Designing a minibinder for a group II intron maturase domain

The site posed a mixed chemical problem: its helices presented aliphatic and aromatic side chains, which favor burial, alongside lysines and arginines, which need water or polar partners. The target was a group II intron maturase-specific domain-containing protein from Bacillota, and the binder was a 65-residue miniprotein that met it with two helices. All structures and binding effects described here were inferred by computation, not observed.

Target sequence: MQKLGVSNSYKVQKLNELIRGWINYFKIGSMKTLCAKLDSNIRYRLRMCIWKHWKTPQNRAKNLMKLGIEKNRAFHVAYAGYRIAYVCNKGAVNVAISNKRLTQFGLVSMLDYYTKRCVTC

Starting binder: MSPRELERRFDRKLRHATRLFRRAKRRERESGGDLSPAELRRDARTVGYALKRAPFAAIDFLVAQ

Here is the predicted structure of the unmutated complex.
């Protein structure tokens, strides 16, 4: 998987600037919950994109095992034919493609940035 | 969808979110600072939802390469 924000387009950089500007401008109490919800939605969609990129059940099982999922569970999830929304919402895919691994792609966490700003307020 | 088409879609979503953010800032300025906390939260949410759509397009573009 390529890193999102390391050497790529200035467009991801512009997006991160807009996110940070939005948080800095509106930083109000209820915004913490909104930031957490948006992060969750973005991570869910990133998992969906990765799952789609893996394409075949064989690749999906192989990659799940590479990411530490037990063989029987990896094959079950990869071959069961579950809808992508269900697969990427919980379970083995979330364990395999953890929040830690998604952070390595360089996309700004809205909640982490918000929390950091609130500490300094 | 091709990488070029995904890039154009991302640009469109980014411009839309930027426009909505500028509109929200203008609204507060023209009110003289009189927007209620509820109105400010509504404006923040509107911009936030537009910001949500831009990352999805960016992710699709980057993964497609």
């Amino acid at each position: 998987m390529q890193k999102l924000g390391v050497s790529n387009s200035y467009k991801v950089q512009k997006l991160n600037e807009l996110i940070r500007g939005w948080i800095n401008y509106f930083k109000i109490g209820s915004m913490k919950t909104l930031c957490a919800k948006l992060d969750s939605n973005i991570r869910y969609r990133l998992r969906m994109c990765i799952w789609k990129h893996w394409k075949t059940p064989q690749n999906r099982a192989k990659n799940l095992m590479k990411l530490g999922i037990e063989k029987n569970r990896a094959f079950h999830v990869a071959y069961a034919g579950y809808r992508i929304a269900y697969v990427c919402n919980k379970g083995a895919v979330n364990v395999a493609i953890s929040n830690k691994r998604l952070t390595q792609f360089g996309l700004v966490s809205m909640l982490d940035y918000y929390t950091k700003r609130c500490v300094t307020c | 969808m091709s990488p070029r088409e995904l890039e154009r879609r991302f640009d469109r979503k980014l411009r839309h979110a930027t426009r909505l953010f500028r509109r929200a800032k203008r609204r507060e300025r023209e009110s003289g600072g009189d927007l209620s906390p509820a109105e400010l939260r509504r404006d923040a949410r509107t911009v936030g939802y537009a910001l949500k759509r831009a990352p999805f397009a960016a992710i699709d573009f980057l993964v497609a390469q």

Each trial altered the best design so far, called the incumbent, and was compared with it.

Trial 1. Phenylalanine 10, in the binder's first helix, was changed to lysine. Its ring had rested against target Lys11 and Leu15. The variant was predicted to bind much worse and was dropped. No reliable pose emerged, but the change probably traded nonpolar contact for repulsion from Lys11.

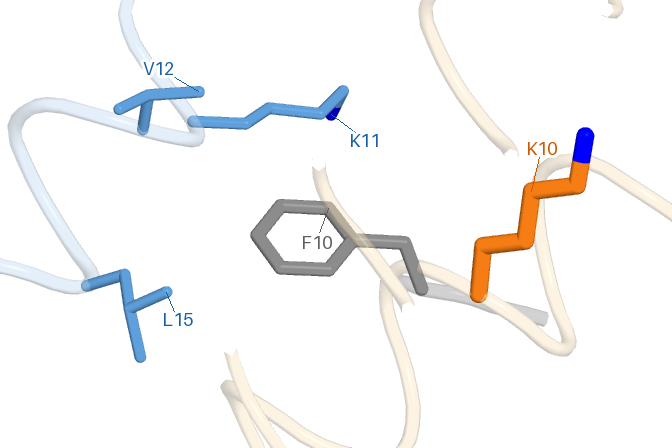
Phenylalanine 10 to lysine, overlaid on the earlier pose near target Lys11, Val12 and Leu15, with the old side chain gray, the new one orange and target residues blue. Each close-up shows one of several predicted models, with close polar atoms joined by dashes; the text counts only contacts that most of the models share.

Trial 2. Aspartate 60, in the second helix, was changed to phenylalanine. It had only grazed target Cys49. According to the prediction, the binder became far worse at holding the target, so the aspartate stayed. The complex could not be modelled confidently, and so faint an original contact did not explain the loss.

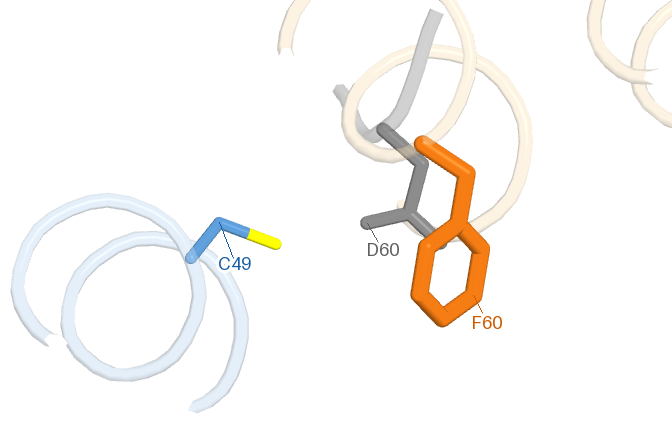
Aspartate 60 to phenylalanine, overlaid on the earlier pose near target Cys49.

Trial 3. Phenylalanine 21 was changed to leucine, and leucine 40 to isoleucine. The former had lain against target Leu18, Gly21, Trp22, Tyr25 and Phe26, while the latter just brushed Phe26. With both changes, the binder was expected to bind far less strongly, and neither was kept. The pose was uncertain. Leucine may have covered the aromatic patch poorly, but the two effects could not be separated.

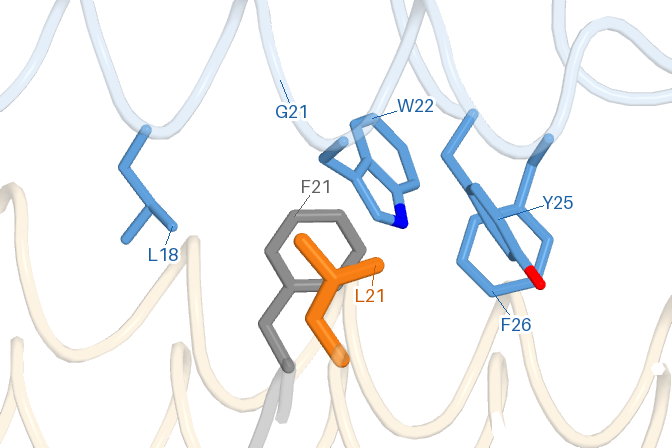
Phenylalanine 21 to leucine beside target Leu18, Trp22, Tyr25 and Phe26.

Trial 4. Alanine 44, in the second helix, was changed to phenylalanine. It had touched target Phe26 and made a backbone hydrogen bond to Trp22. Adding the ring was predicted to weaken binding, and the incumbent stood. No dependable pose was found; a rigid ring may have been hard to accommodate there.

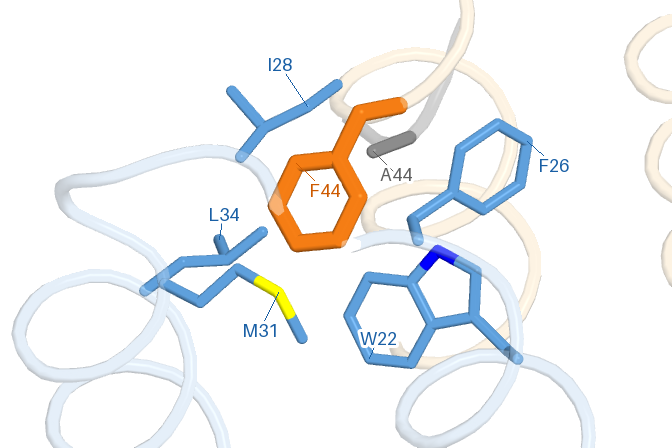
Alanine 44 to phenylalanine near target Trp22, Phe26, Ile28, Met31 and Leu34.

Trial 5. Alanine 44 was changed to methionine, and lysine 52, which had leaned on target Leu38 and Asn41, to glutamine. The computed verdict was a much better binder, which became the incumbent. Met44 kept the backbone hydrogen bond and nestled among target Trp22, Phe26, Ile28, Met31 and Leu34. Gln52 retained the lysine's contacts, reached target Ile42 and hydrogen-bonded to Asn41. Filling a hydrophobic pocket and gaining a neutral polar partner could both have helped.

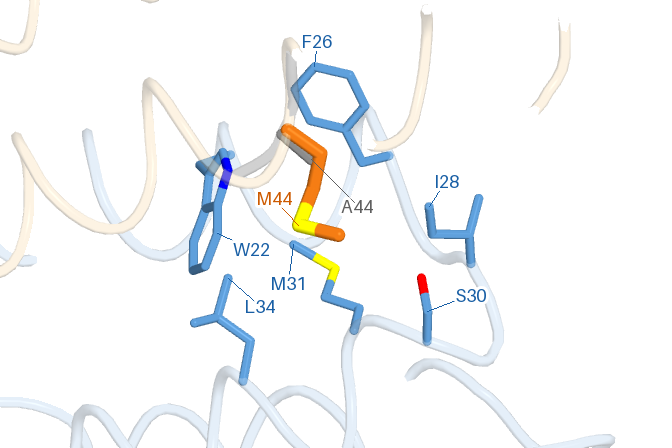
Alanine 44 to methionine among target Trp22, Phe26, Ile28, Met31 and Leu34.

Trial 6. Glutamate 7, in the first helix, was changed to aspartate. It had formed a salt bridge with target Lys11, packed against it and hydrogen-bonded to target Ser7. The variant was classed as sharply lowering predicted affinity and was discarded. It had no trustworthy pose. Since the charge was unchanged, the shorter side chain may have fallen short of its partners.

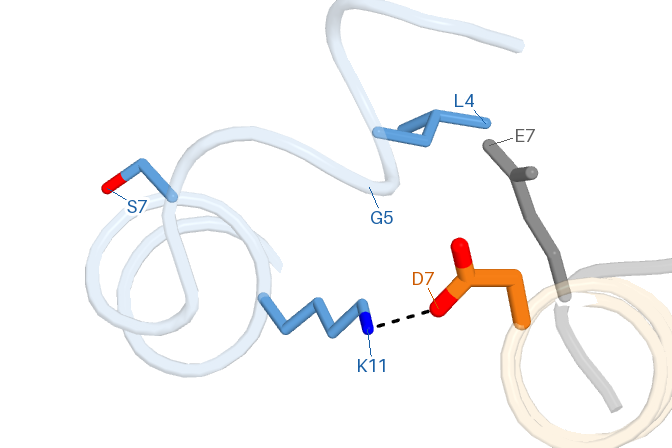
Glutamate 7 to aspartate near target Ser7 and Lys11.

Trial 7. Glutamate 28, in the first helix, was changed to phenylalanine. It had hydrogen-bonded to target Tyr25. The variant bound far worse in the model and was set aside. The ring lay against Tyr25, and binder Ala24 and Leu40 settled onto target Phe26, while binder Tyr49 left target Leu34. The added packing apparently could not replace the hydrogen bond.

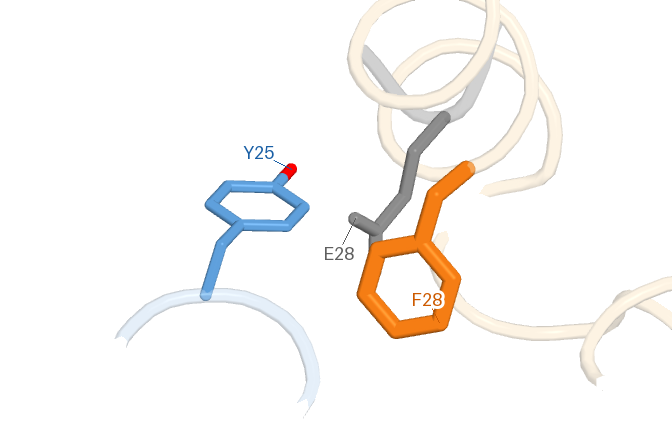
Glutamate 28 to phenylalanine beside target Tyr25.

Trial 8. Methionine 44, which filled the pocket between target Trp22 and Leu34, was changed to glycine. The prediction showed a much poorer hold on the target, so methionine remained. The backbone hydrogen bond survived, but the pocket contacts vanished, and binder Phe10 lost target Leu15. The empty pocket was a likely cause, though glycine also tends to destabilize helices.

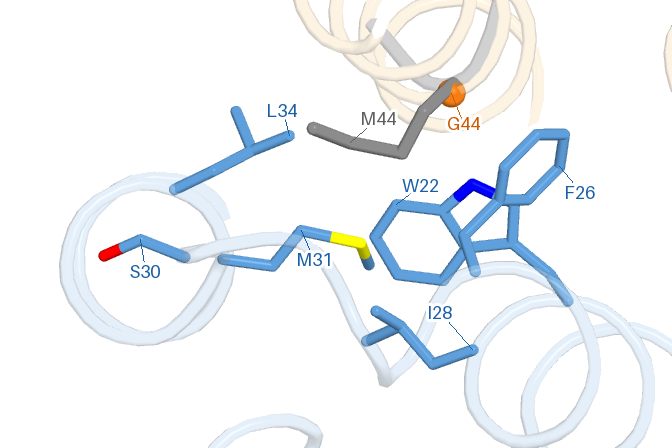
Methionine 44 to glycine near target Trp22, Phe26, Ile28, Met31 and Leu34.

Trial 9. Phenylalanine 56 was changed to glutamine, and leucine 62 to valine. In the second helix, the former had covered target Asn41, Ile42 and Arg45, and the latter Leu4 and Phe105. So altered, the binder was expected to bind far less strongly, and both changes were abandoned. The pose was unresolved. Each removed nonpolar surface, so either could have been responsible.

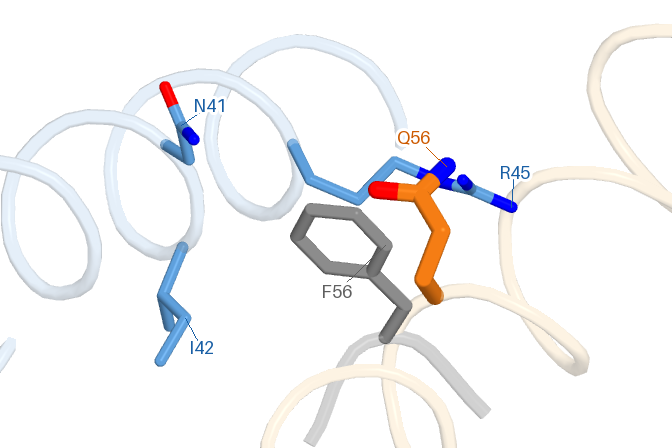
Phenylalanine 56 to glutamine, overlaid on the earlier pose near target Asn41, Ile42 and Arg45.

Trial 10. Methionine 44, seated among target Trp22, Phe26, Ile28, Met31 and Leu34, was changed to tryptophan. Computed binding was far weaker, and the incumbent stood. No convincing pose was found. Together with the phenylalanine and glycine results, this suggested a pocket that suited a flexible chain better than a bulky ring or a vacancy.

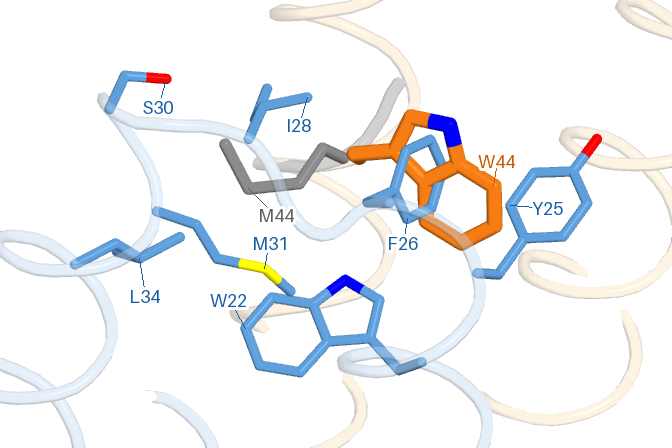
Methionine 44 to tryptophan, overlaid on the earlier pose near target Trp22, Phe26, Ile28 and Met31.

Trial 11. Glutamate 28, the hydrogen-bond partner of target Tyr25, was changed to asparagine. The prediction pointed to a roughly neutral change, which was not adopted. Asn28 made a hydrogen bond to the same tyrosine, suggesting that this bond mattered more than the charge.

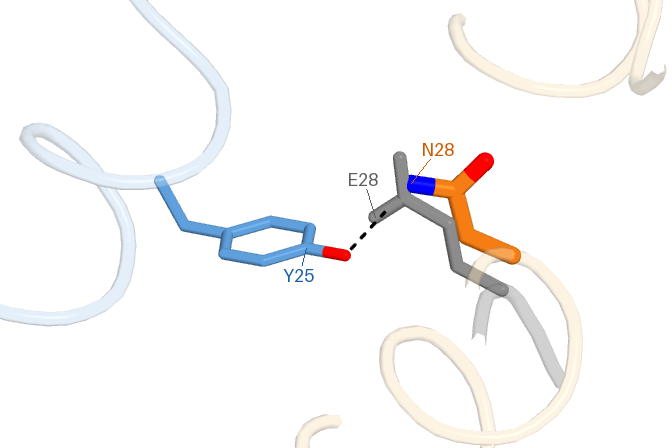
Glutamate 28 to asparagine beside target Tyr25.

Trial 12. Phenylalanine 21, the first helix's contact with the patch around target Trp22, was changed to methionine. The variant was rated as roughly preserving predicted affinity, and the incumbent was retained. Met21 lost target Gly21 but still met Leu18, Trp22, Tyr25 and Phe26. A long, pliable side chain could apparently stand in for the ring.

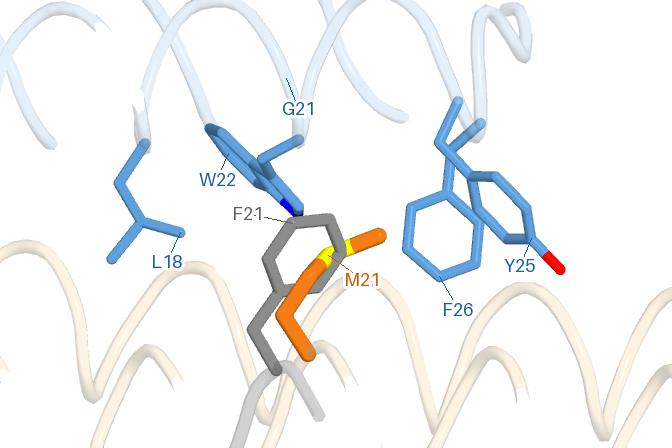
Phenylalanine 21 to methionine beside target Leu18, Trp22, Tyr25 and Phe26.

Trial 13. Alanine 24, in the first helix, was changed to leucine. It had been in marginal contact with target Phe26. The variant was predicted to bind much worse and went no further. With no reliable pose, crowding was only a possible explanation.

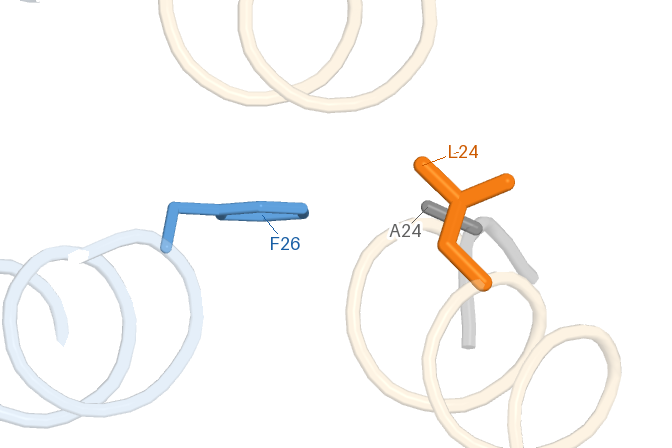
Alanine 24 to leucine near target Phe26.

Trial 14. Leucine 14, in the first helix, was changed to arginine. It had sat against target Leu15. By the prediction, the binder held the target far less well, so leucine stayed. The pose was doubtful, but a positive charge probably suited neither Leu15 nor nearby target Lys14.

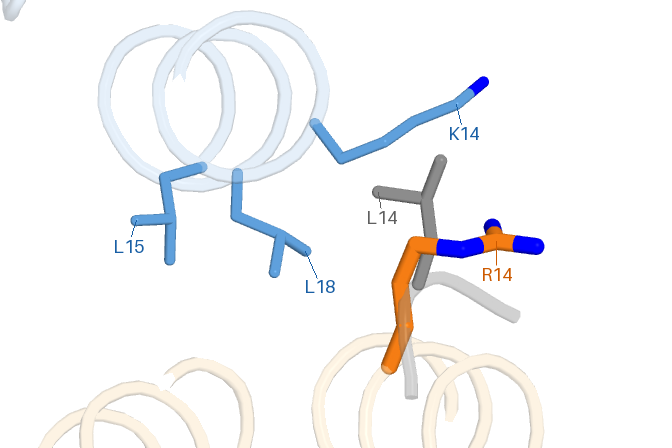
Leucine 14 to arginine near target Lys14, Leu15 and Leu18.

Trial 15. Isoleucine 59, in the second helix, was changed to methionine. It had pressed against target Leu46 and Cys49. The altered binder was expected to bind much less strongly and was rejected. The pose shifted: Met59 kept only Cys49, and binder Glu7 and Asp11 lost their salt bridges to target Lys11. The branched isoleucine may have helped hold the whole binder in register.

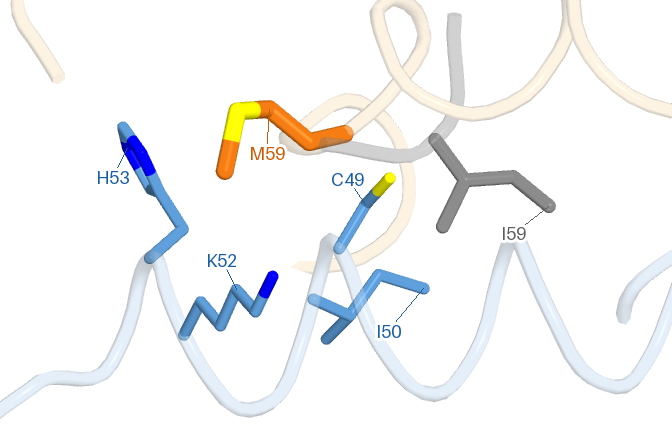
Isoleucine 59 to methionine near target Cys49, Ile50 and His53, with the old binder overlaid on the new pose.

Trial 16. Leucine 51, in the second helix, was changed to isoleucine. It had contacted target Leu18, Ile19 and Trp22. The change tightened modelled binding, and the variant became the incumbent. Ile51 touched the same residues, while binder Leu14 reached target Leu18, binder Arg41 met target Ser30, and binder Tyr49 hydrogen-bonded to target Lys37. Moving the branch point may have seated the helices better.

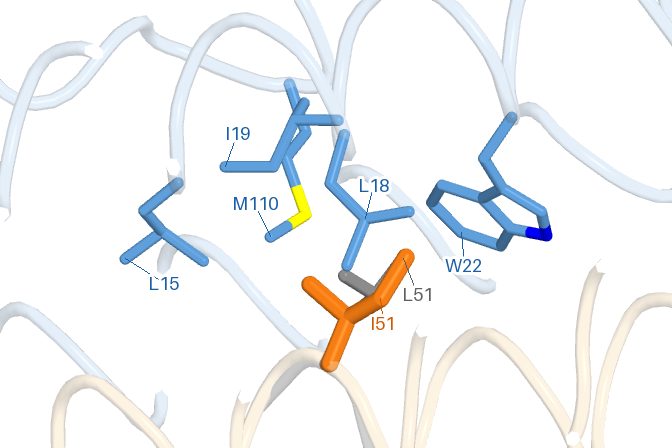
Leucine 51 to isoleucine beside target Leu18, Ile19 and Trp22.

Trial 17. Proline 55, in the second helix, was changed to alanine. It had rested on target Leu15 and Ile42. The computed result was a better binder, which took over as incumbent. Ala55 touched only Ile42, and the recent contacts of binder Leu14 with Leu18 and binder Arg41 with Ser30 disappeared. Contacts therefore did not explain the gain; restoring a backbone hydrogen-bond donor may have steadied the helix.

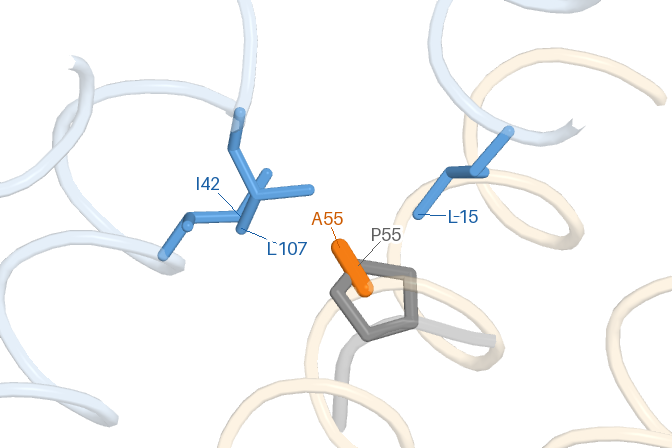
Proline 55 to alanine near target Leu15, Ile42 and Leu107.

This variant was the best overall. It carried Met44, Ile51, Gln52 and Ala55, had a confidently modelled interface and was predicted to bind far better than the start.

Final binder: MSPRELERRFDRKLRHATRLFRRAKRRERESGGDLSPAELRRDMRTVGYAIQRAAFAAIDFLVAQ

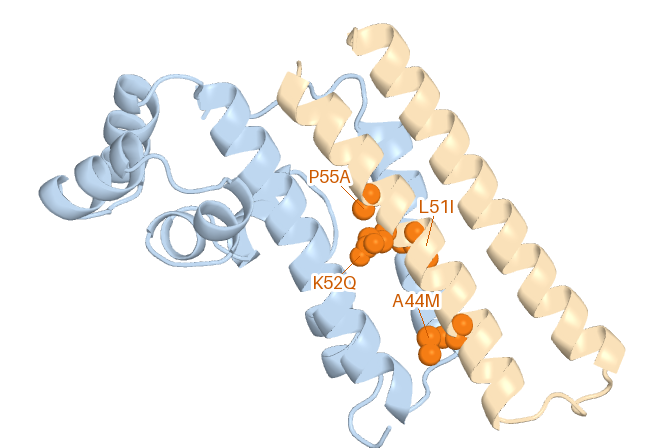
The final complex, with the target pale blue, the binder pale orange and the side chains that differ from the start as orange spheres.

The predictions favored a hydrophobic interface with closely matched shapes. On the binder's second helix, that meant methionine at 44 for the pocket beside target Trp22 and Phe26, isoleucine at 51 and 59, and alanine over proline at 55. Gln52, Phe56 and Leu62 also belonged to the favored design, though none was tested alone. On the first helix, they favored nonpolar residues at 10 and 14 against target Leu15, and phenylalanine or methionine at 21.

Among polar contacts, the predictions favored glutamate at binder position 7, reaching target Lys11, and a hydrogen-bonding side chain at 28 for target Tyr25. They disfavored positive charge at binder positions 10 and 14, a shorter acid at 7, glycine or aromatic rings at 44, methionine at 59, leucine at 24, and phenylalanine at 28 or 60.